Minibinder edits against cyclic pyranopterin monophosphate synthase

The target was cyclic pyranopterin monophosphate synthase, an enzyme of molybdenum cofactor biosynthesis.

Target sequence: MSKLSHIDKGNRPTMVDVSHKKATDRTAHARTLVEFPADVASRFSGGDIETAKGPVFVTAIIAGVMAAKRTHELIPFCHPLGLDNCNITIELDEKKRVVIDCHCKVHHRTGVEMEALTGASVAALTVYDMCKALSHEITISQTRLISKTGGKHEYHDDSA

Starting binder, 78 residues: SEEERRKRELLRRYKAFLEELESYEFRDTQNVQDIIKVIKSYIRLLEEGTSEATPEELERYLRLAEDAFADEVERQRR

Predicted starting complex, target first:
């Protein structure tokens, strides 16, 4: 009978042991959207959104990158990782939605998809917070993994 | 006012940090350039007197940006 990977000899849950895995170059890409009501969004130009507290996109980028690096402090089963790279881009698309993309890279025995998701999510929360005076109807939506590479199983969201 | 005094002190600290960022050997990396862009923007808002951020918010963000830079310096050493 096969065992579930998180069950030990006494059939009790345990964390998956990854100590036997090889360190590889691993990447992850996560995306999320921040949407504004049409009357607010119609005022946005193609650049950063400026508010009385500061520039929205660049402020959110720094916050998101630091959150990705500190994922282990927020997500209980994530371990500290020394990311080789974390890049966040934030752009308005043709529908005036704020598109946030977070790319993480590490040389390690575990993947970085949680770091990418965390970075994108905190950047989105920072956009929300800086813009909340404009509307209470801002939504954060479609937070998802777009791709990951370098582990035993790769993933790519071809619909992205 | 006390708020204006604190913001003038923060402006000096933001400017000092910008000088450090622009003198860094690996300043042309994307992460350092992003920090430079945001720090320049907050300096402009503070100089114009138009920022509605509180002194506490400005100080917290400066510390976050300093932490981001310290992490980048450590990454380059590896």
């Amino acid at each position: 009978m096969s065992k579930l990977s998180h069950i030990d000899k006494g059939n009790r849950p345990t964390m998956v042991d990854v100590s036997h895995k090889k360190a590889t170059d691993r990447t992850a890409h996560a995306r999320t959207l921040v949407e504004f009501p049409a009357d607010v969004a119609s005022r946005f130009s193609g650049g950063d959104i400026e508010t009385a507290k500061g520039p929205v996109f660049v402020t959110a980028i720094i916050a998101g990158v630091m959150a990705a690096k500190r994922t282990h402090e927020l997500i209980p089963f994530c371990h500290p990782l020394g990311l080789d790279n974390c890049n966040i881009t934030i752009e308005l698309d043709e529908k005036k939605r704020v598109v946030i993309d977070c790319h993480c890279k590490v040389h390690h025995r575990t993947g970085v998809e949680m770091e990418a998701l965390t970075g994108a999510s905190v950047a989105a929360l920072t956009v929300y917070d800086m813009c909340k005076a404009l509307s209470h109807e801002i939504t954060i939506s479609q937070t998802r993994l777009i791709s990951k590479t370098g582990g035993k199983h790769e993933y790519h969201d071809d619909s992205a | 006012s006390e708020e204006e005094r604190r913001k003038r002190e923060l402006l000096r600290r933001y400017k000092a940090f910008l000088e450090e960022l622009e003198s860094y050997e690996f300043r042309d990396t994307q992460n350092v350039q992003d920090i430079i862009k945001v720090i320049k923007s907050y300096i402009r808002l503070l100089e114009e007197g138009t920022s509605e951020a509180t002194p506490e918010e400005l100080e917290r963000y400066l510390r976050l940006a300093e932490d981001a830079f310290a992490d980048e310096v450590e990454r380059q050493r590896r």

The site ran from a target loop at Ala52 to Pro55, along a helix presenting Val58, Thr59, Ile62, Met66, Lys69 and Arg70, to a strand at Asp84. The binder met it with helices 2 and 3 and the loop between them. Every structure and outcome here was computed rather than measured, with effects judged by comparing modelled interfaces. Each variant was made from the incumbent, the best design so far, and compared with it.

Val38Ile with Tyr61Pro: a far worse predicted binder. Ile38 added contact with the target's Ile62, but Pro61 gave up the tyrosine's packing on Thr59 and Ile62. The binder also lost polar links to Ala52, Lys53 and Asp84. Proline cannot donate a backbone hydrogen bond, so distortion of helix 3 was a plausible cause.

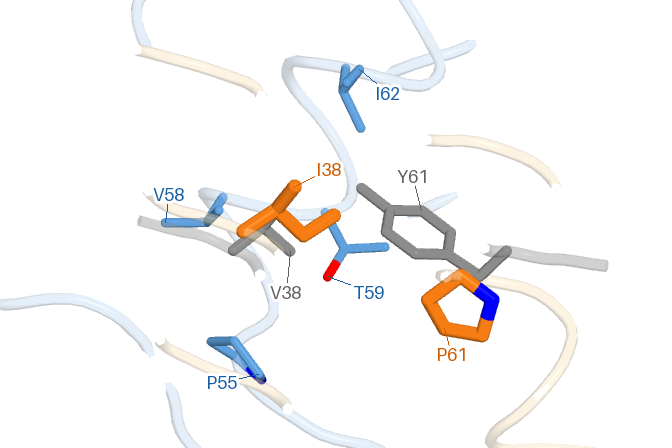
Val38Ile and Tyr61Pro near target Val58, Thr59 and Ile62, with old side chains gray, new ones orange and target residues blue. Here and below, any dashes link polar atoms that lie close in one sampled model; the text counts only contacts that most of the models share.

The verdict on Tyr42Arg, Ala53Val and Ala68Arg was detrimental to predicted binding. In helix 2, Arg42 traded packing on the target's Gly54 and Pro55 and a hydrogen bond to Thr59 for a bond to the Lys53 backbone. Val53 kept the alanine's contact, and Arg68 extended from Met66 to Ile62 and Val65. Placing charge on that nonpolar patch may have been costly, as may losing the backbone bond between binder Glu52 and target Ala52.

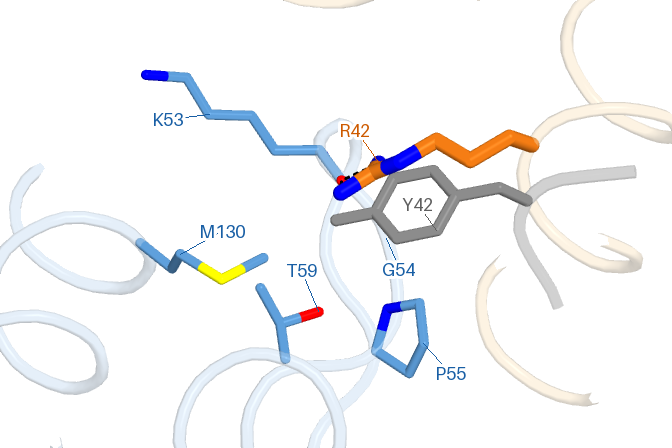
Tyr42Arg near target Lys53, Gly54, Pro55 and Thr59.

The Ser23Gly and Tyr42Met variant was predicted to leave the binder better able to bind, and became the incumbent. Position 23, in helix 1, had no lasting target contact either way. Met42 exchanged the tyrosine's contacts for packing on the target's Lys53, while binder Asp34 and Val38 both reached Ile62. A flexible, uncharged side chain may have let helix 2 settle better, though neither edit was tested alone.

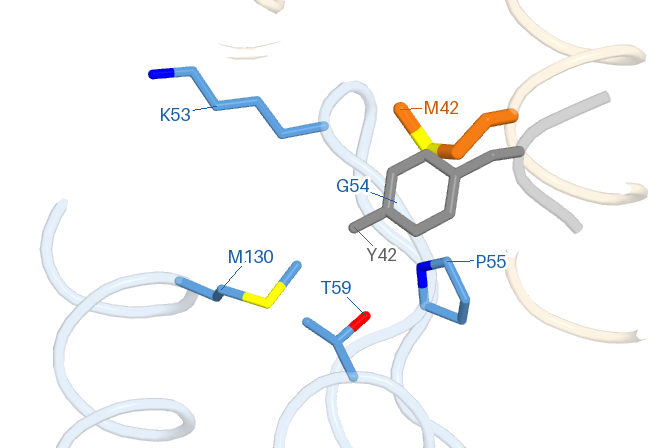
Tyr42Met near target Lys53, Gly54, Pro55 and Thr59.

Glu57Ser with Ala68Lys: a worse binder in the model. Ser57, in helix 3, dropped the salt bridge to the target's Lys53. Lys68 spread over Ile62, Val65 and Met66 as arginine had, again suggesting that a long, charged side chain suited this greasy surface poorly.

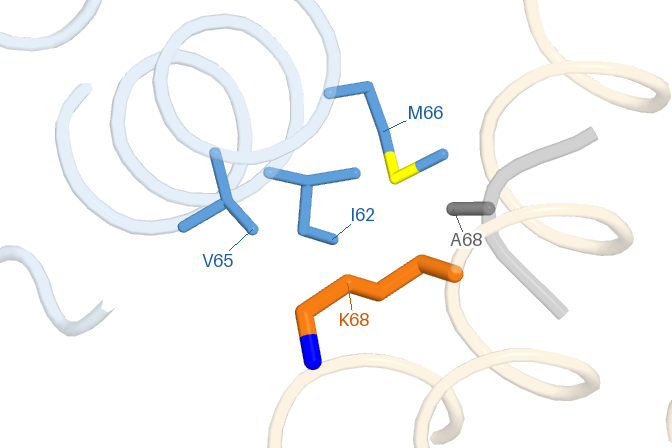
Ala68Lys near target Ile62, Val65 and Met66.

Arg44Leu with Leu45Arg was judged detrimental to modelled binding. In helix 2, Leu44 lost a faint contact with the target's Glu50. Arg45 replaced a light touch on the target loop with a salt bridge to Glu50, a hydrogen bond to the Thr51 backbone and packing on Gly54. These gains did not explain the decline.

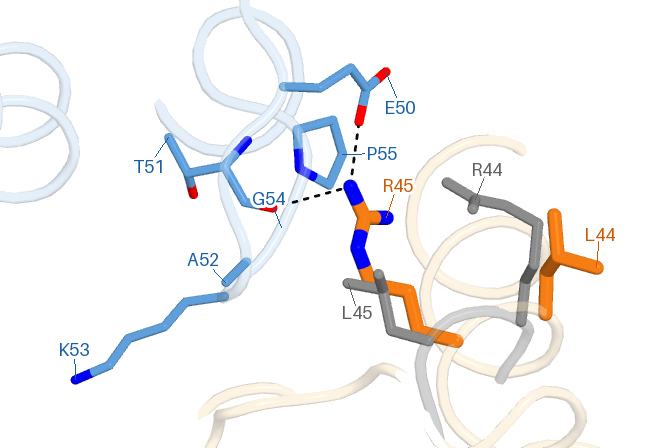
Leu45Arg and Arg44Leu beside the target stretch from Glu50 to Pro55.

The Arg44Gly and Glu57Pro variant was expected to leave the binder far less able to bind. Neither new residue held a target contact, and the salt bridge to Lys53 disappeared, along with Met42's packing and Glu52's backbone bond. Glycine and proline both tend to weaken helices, and may have unsettled the binder loop between them.

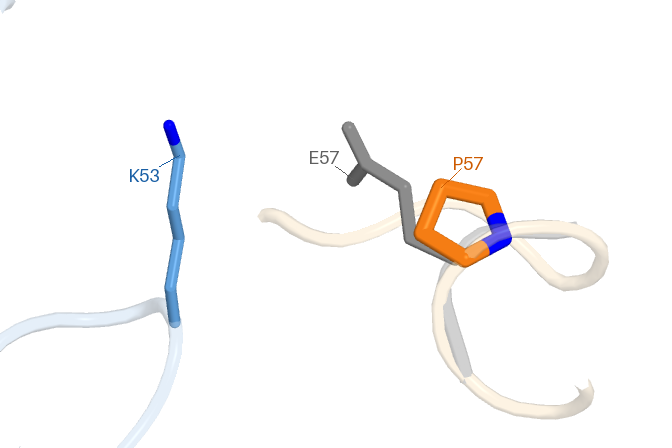
Glu57Pro near target Lys53.

Leu45Arg with Ser51Arg: a far worse binder by prediction. Arg45 made the same contacts as before, while Arg51, in the binder loop, lost serine's slight contact with the target's Ala52. The neighboring Glu52 lost its backbone bond to Ala52, which may have been why this pairing fared worse than the earlier one containing Arg45.

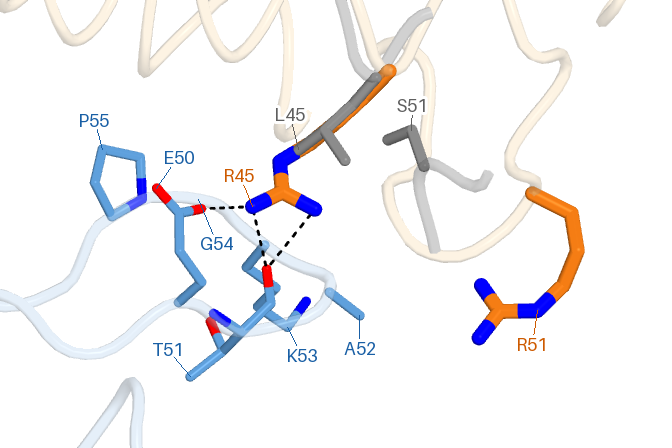
Leu45Arg and Ser51Arg beside the target stretch from Glu50 to Pro55.

The computed verdict on Leu45Thr, Arg75Asn and Arg78Met was strongly detrimental. Thr45 no longer reached the target loop. Near the binder's C-terminus, Asn75 lost the hydrogen bond to the target's Asp84 backbone and only grazed Lys69, while Met78 lost a faint contact with Gly82 and Leu83. Asparagine was probably too short to reach the strand, though all three edits removed contacts.

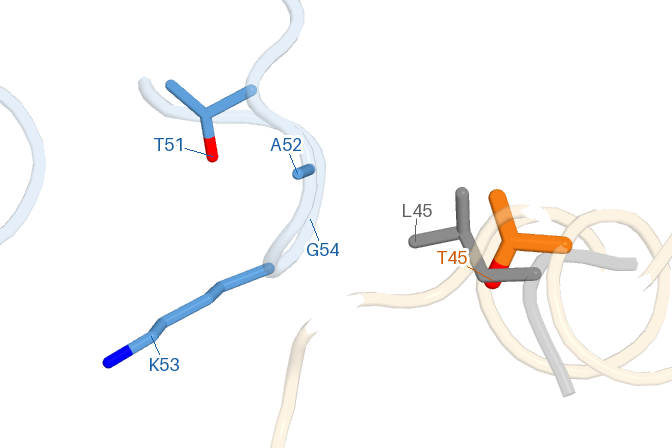
Leu45Thr beside target Thr51, Ala52, Lys53 and Gly54.

The Asp34His, Met42Phe and Ser51Ala variant was predicted to leave the binder much less able to bind. His34 shifted from the target's Val58 and Ile62 to Ile61, Phe42 packed on Gly54 as well as Lys53, and Ala51 still brushed Ala52. Binder Tyr61 lost a hydrogen bond to Thr59. Two rigid rings may have changed how helix 2 sat, but contacts were also gained elsewhere and the cause remained unclear.

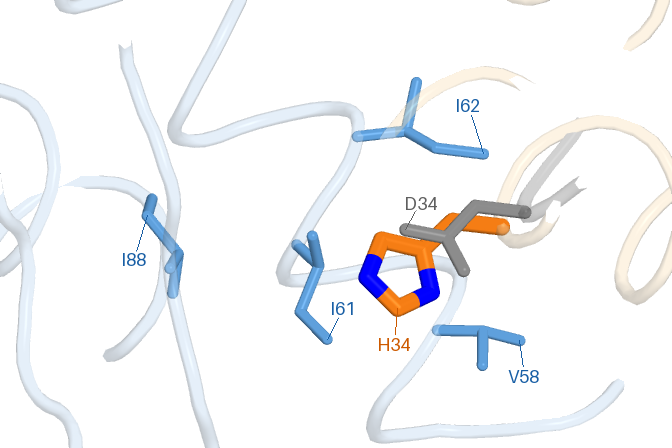
Asp34His near target Val58, Ile61 and Ile62.

Ser51Ile with Glu52Gln: essentially no change in predicted binding, so the incumbent stayed. Ile51 grazed the target's Ala52 as serine had, and Gln52 kept both the packing and the backbone bond there. A bond between backbones needs no particular side chain, which probably explained the tolerance.

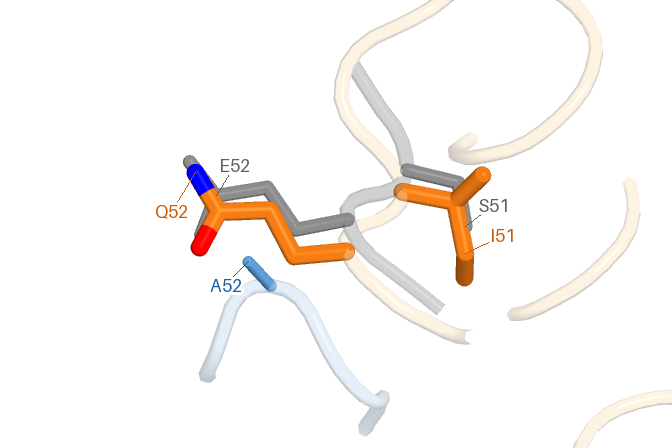
Glu52Gln and Ser51Ile near target Ala52.

Asp34Asn, Glu66Gln and Arg75Gln together were judged beneficial to predicted binding, and all three passed into the new incumbent. Asn34 kept the target's Val58 but released Ile62, and binder position 66 stayed off the interface. Gln75 retained the bond to the Asp84 backbone, packed on that residue and added a hydrogen bond to Lys69. Unlike arginine, a neutral amide can accept a bond from lysine without charge repulsion. Binder Asn31 also gained Val65 and the Cys86 backbone, and Ile35 gained Ile62, so no single edit could take the credit.

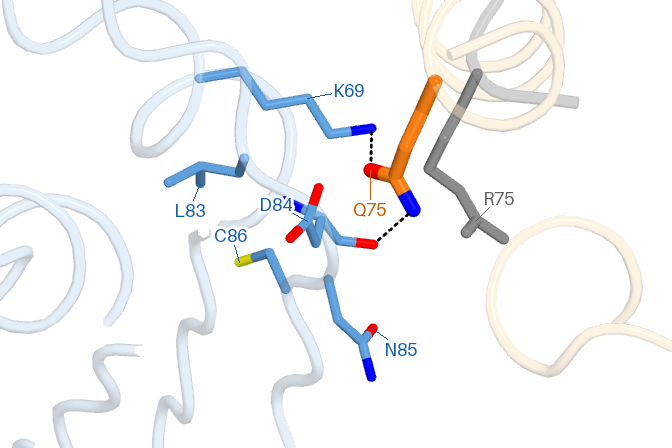
Arg75Gln near target Lys69, Asp84 and Cys86.

The Ala53Leu and Gln75Lys variant was expected to leave the binder less able to bind. Leu53, in the binder loop, packed on the target's Lys53, while Met42 and Glu57 lost their hold on it. Lys75 only skimmed Asp84 and Asn85, forfeiting both of glutamine's hydrogen bonds and perhaps suffering repulsion from Lys69.

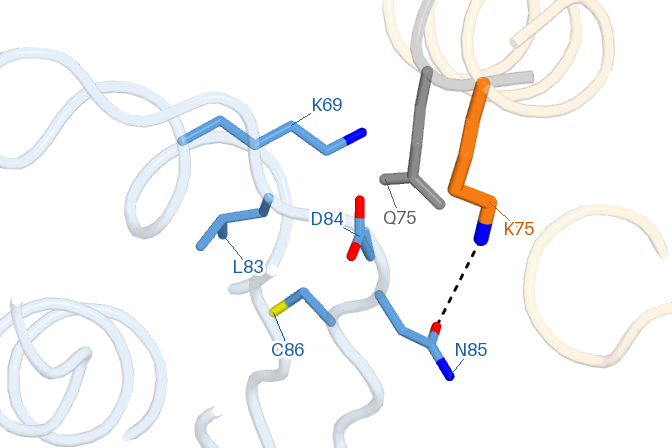
Gln75Lys near target Lys69, Asp84 and Asn85.

Glu19Ala, Met42Arg and Gln75Arg: a worse modelled binder. Position 19 lay away from the target. Arg42 replaced packing with hydrogen bonds to the target's Lys53 backbone and Thr59, while binder Tyr61 lost its grip on Thr59. Arg75 kept the Asp84 backbone bond but not the one to Lys69. Both arginines sat near target lysines, so either charge could have hurt.

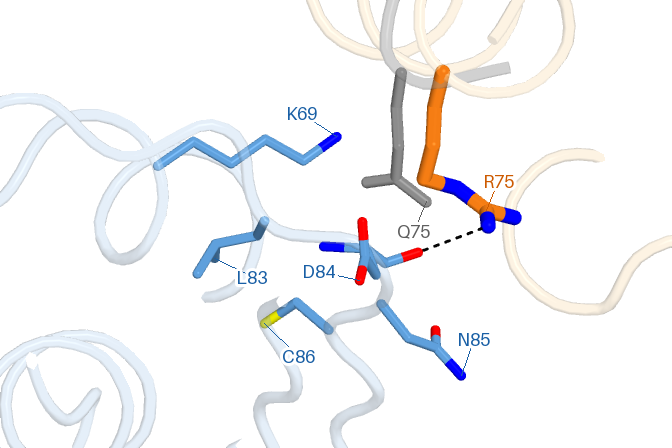
Gln75Arg near target Lys69 and Asp84.

Tyr14Phe with Ala53Leu was judged inconsequential for predicted binding and was not kept. Position 14, in helix 1, made no lasting target contact. Leu53 again packed on the target's Lys53 as Met42's contact and Glu57's salt bridge vanished. That exchange appeared roughly even, pointing to Gln75Lys as the likelier cause of the earlier decline with Leu53.

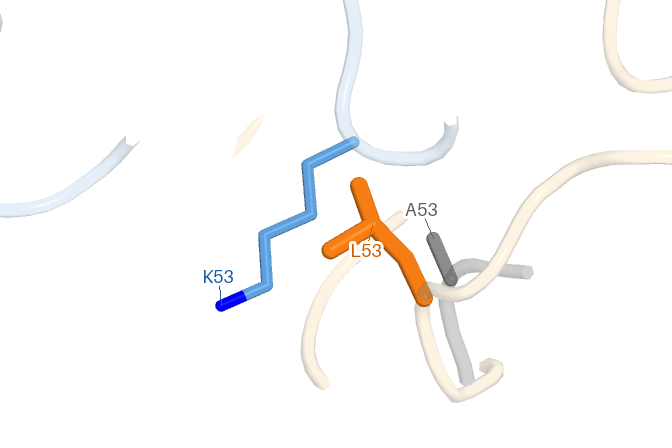
Ala53Leu near target Lys53.

The Asn31Ala, Ile35Val and Ser41Ala variant was predicted to leave the binder about as able to bind, and the incumbent stood. Along helix 2, Ala31 lost the target's Val65 and Cys86, Val35 only grazed Ile62, and Ala41 still packed on Pro55. New packing by binder Asn34 on Ile62 and Leu64 on Ala63 may have compensated.

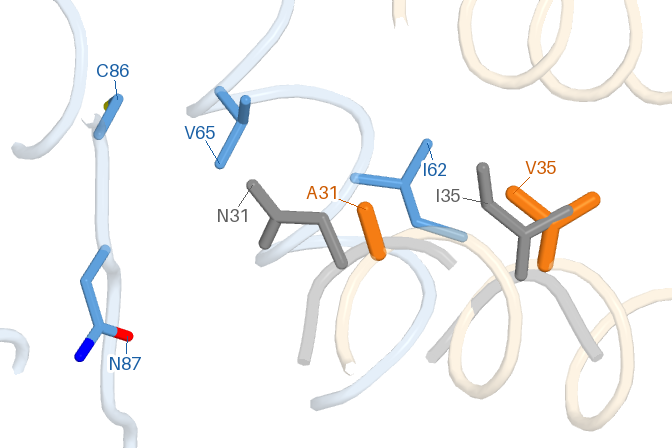
Asn31Ala and Ile35Val near target Ile62, Val65 and Cys86.

Glu52Lys with Glu72Pro: a worse predicted binder. Lys52 preserved the backbone bond and packing at the target's Ala52 despite the reversed charge. Pro72 gave up a salt bridge to Lys69, while binder Asp71 lost its bridge to Arg70 and Asn31 lost its contacts. Proline within helix 3 seemed the likelier cause.

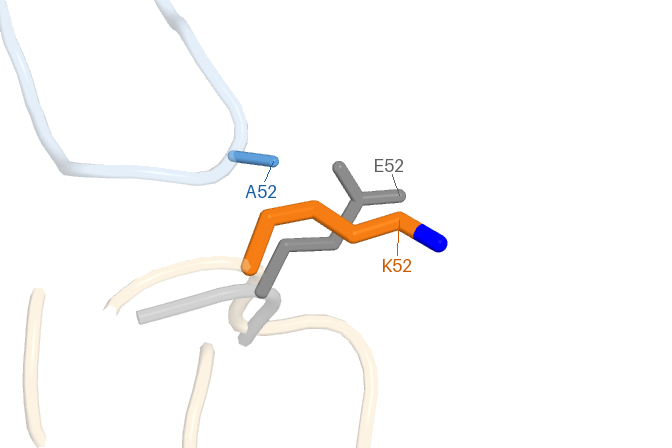
Glu52Lys near target Ala52.

The best design overall carried Ser23Gly, Asp34Asn, Tyr42Met, Glu66Gln and Arg75Gln. It was predicted to bind far better than the start, with a confidently modelled interface.

Final sequence: SEEERRKRELLRRYKAFLEELEGYEFRDTQNVQNIIKVIKSMIRLLEEGTSEATPEELERYLRLAQDAFADEVEQQRR

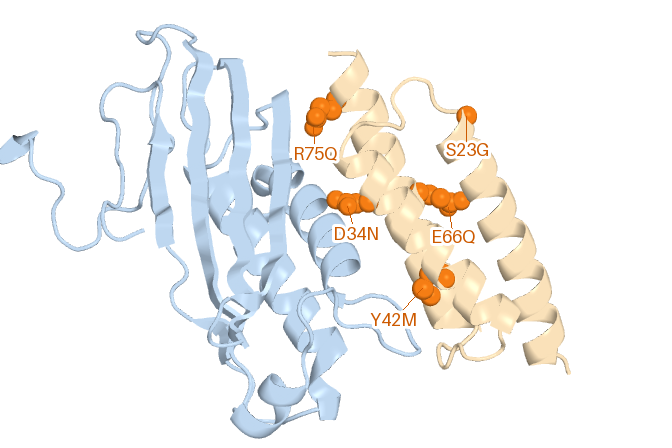
The whole final complex, with the target pale blue, the binder pale orange and side chains that differ from the start as orange spheres.

The predictions favored a nonpolar center, with binder Ile35 and Val38 covering the target's Val58 and Ile62, Leu64 and a small Ala68 on Met66, and Tyr61 packing against and hydrogen bonding to Thr59. At the target loop, they favored flexible, uncharged methionine at binder position 42 and a backbone bond from position 52 to Ala52, which glutamate, glutamine and lysine all supplied. At the other end, they favored acidic Asp71 and Glu72 facing the target's Arg70 and Lys69, and glutamine at 75, long enough to reach the Asp84 backbone and able to accept a bond from Lys69.

Because edits always came in groups, the cautions were inferences. The predictions went against proline in helix 3, replacing Leu45 with arginine or threonine, and introducing positive charge at binder positions 42, 68 or 75, even where that added contacts.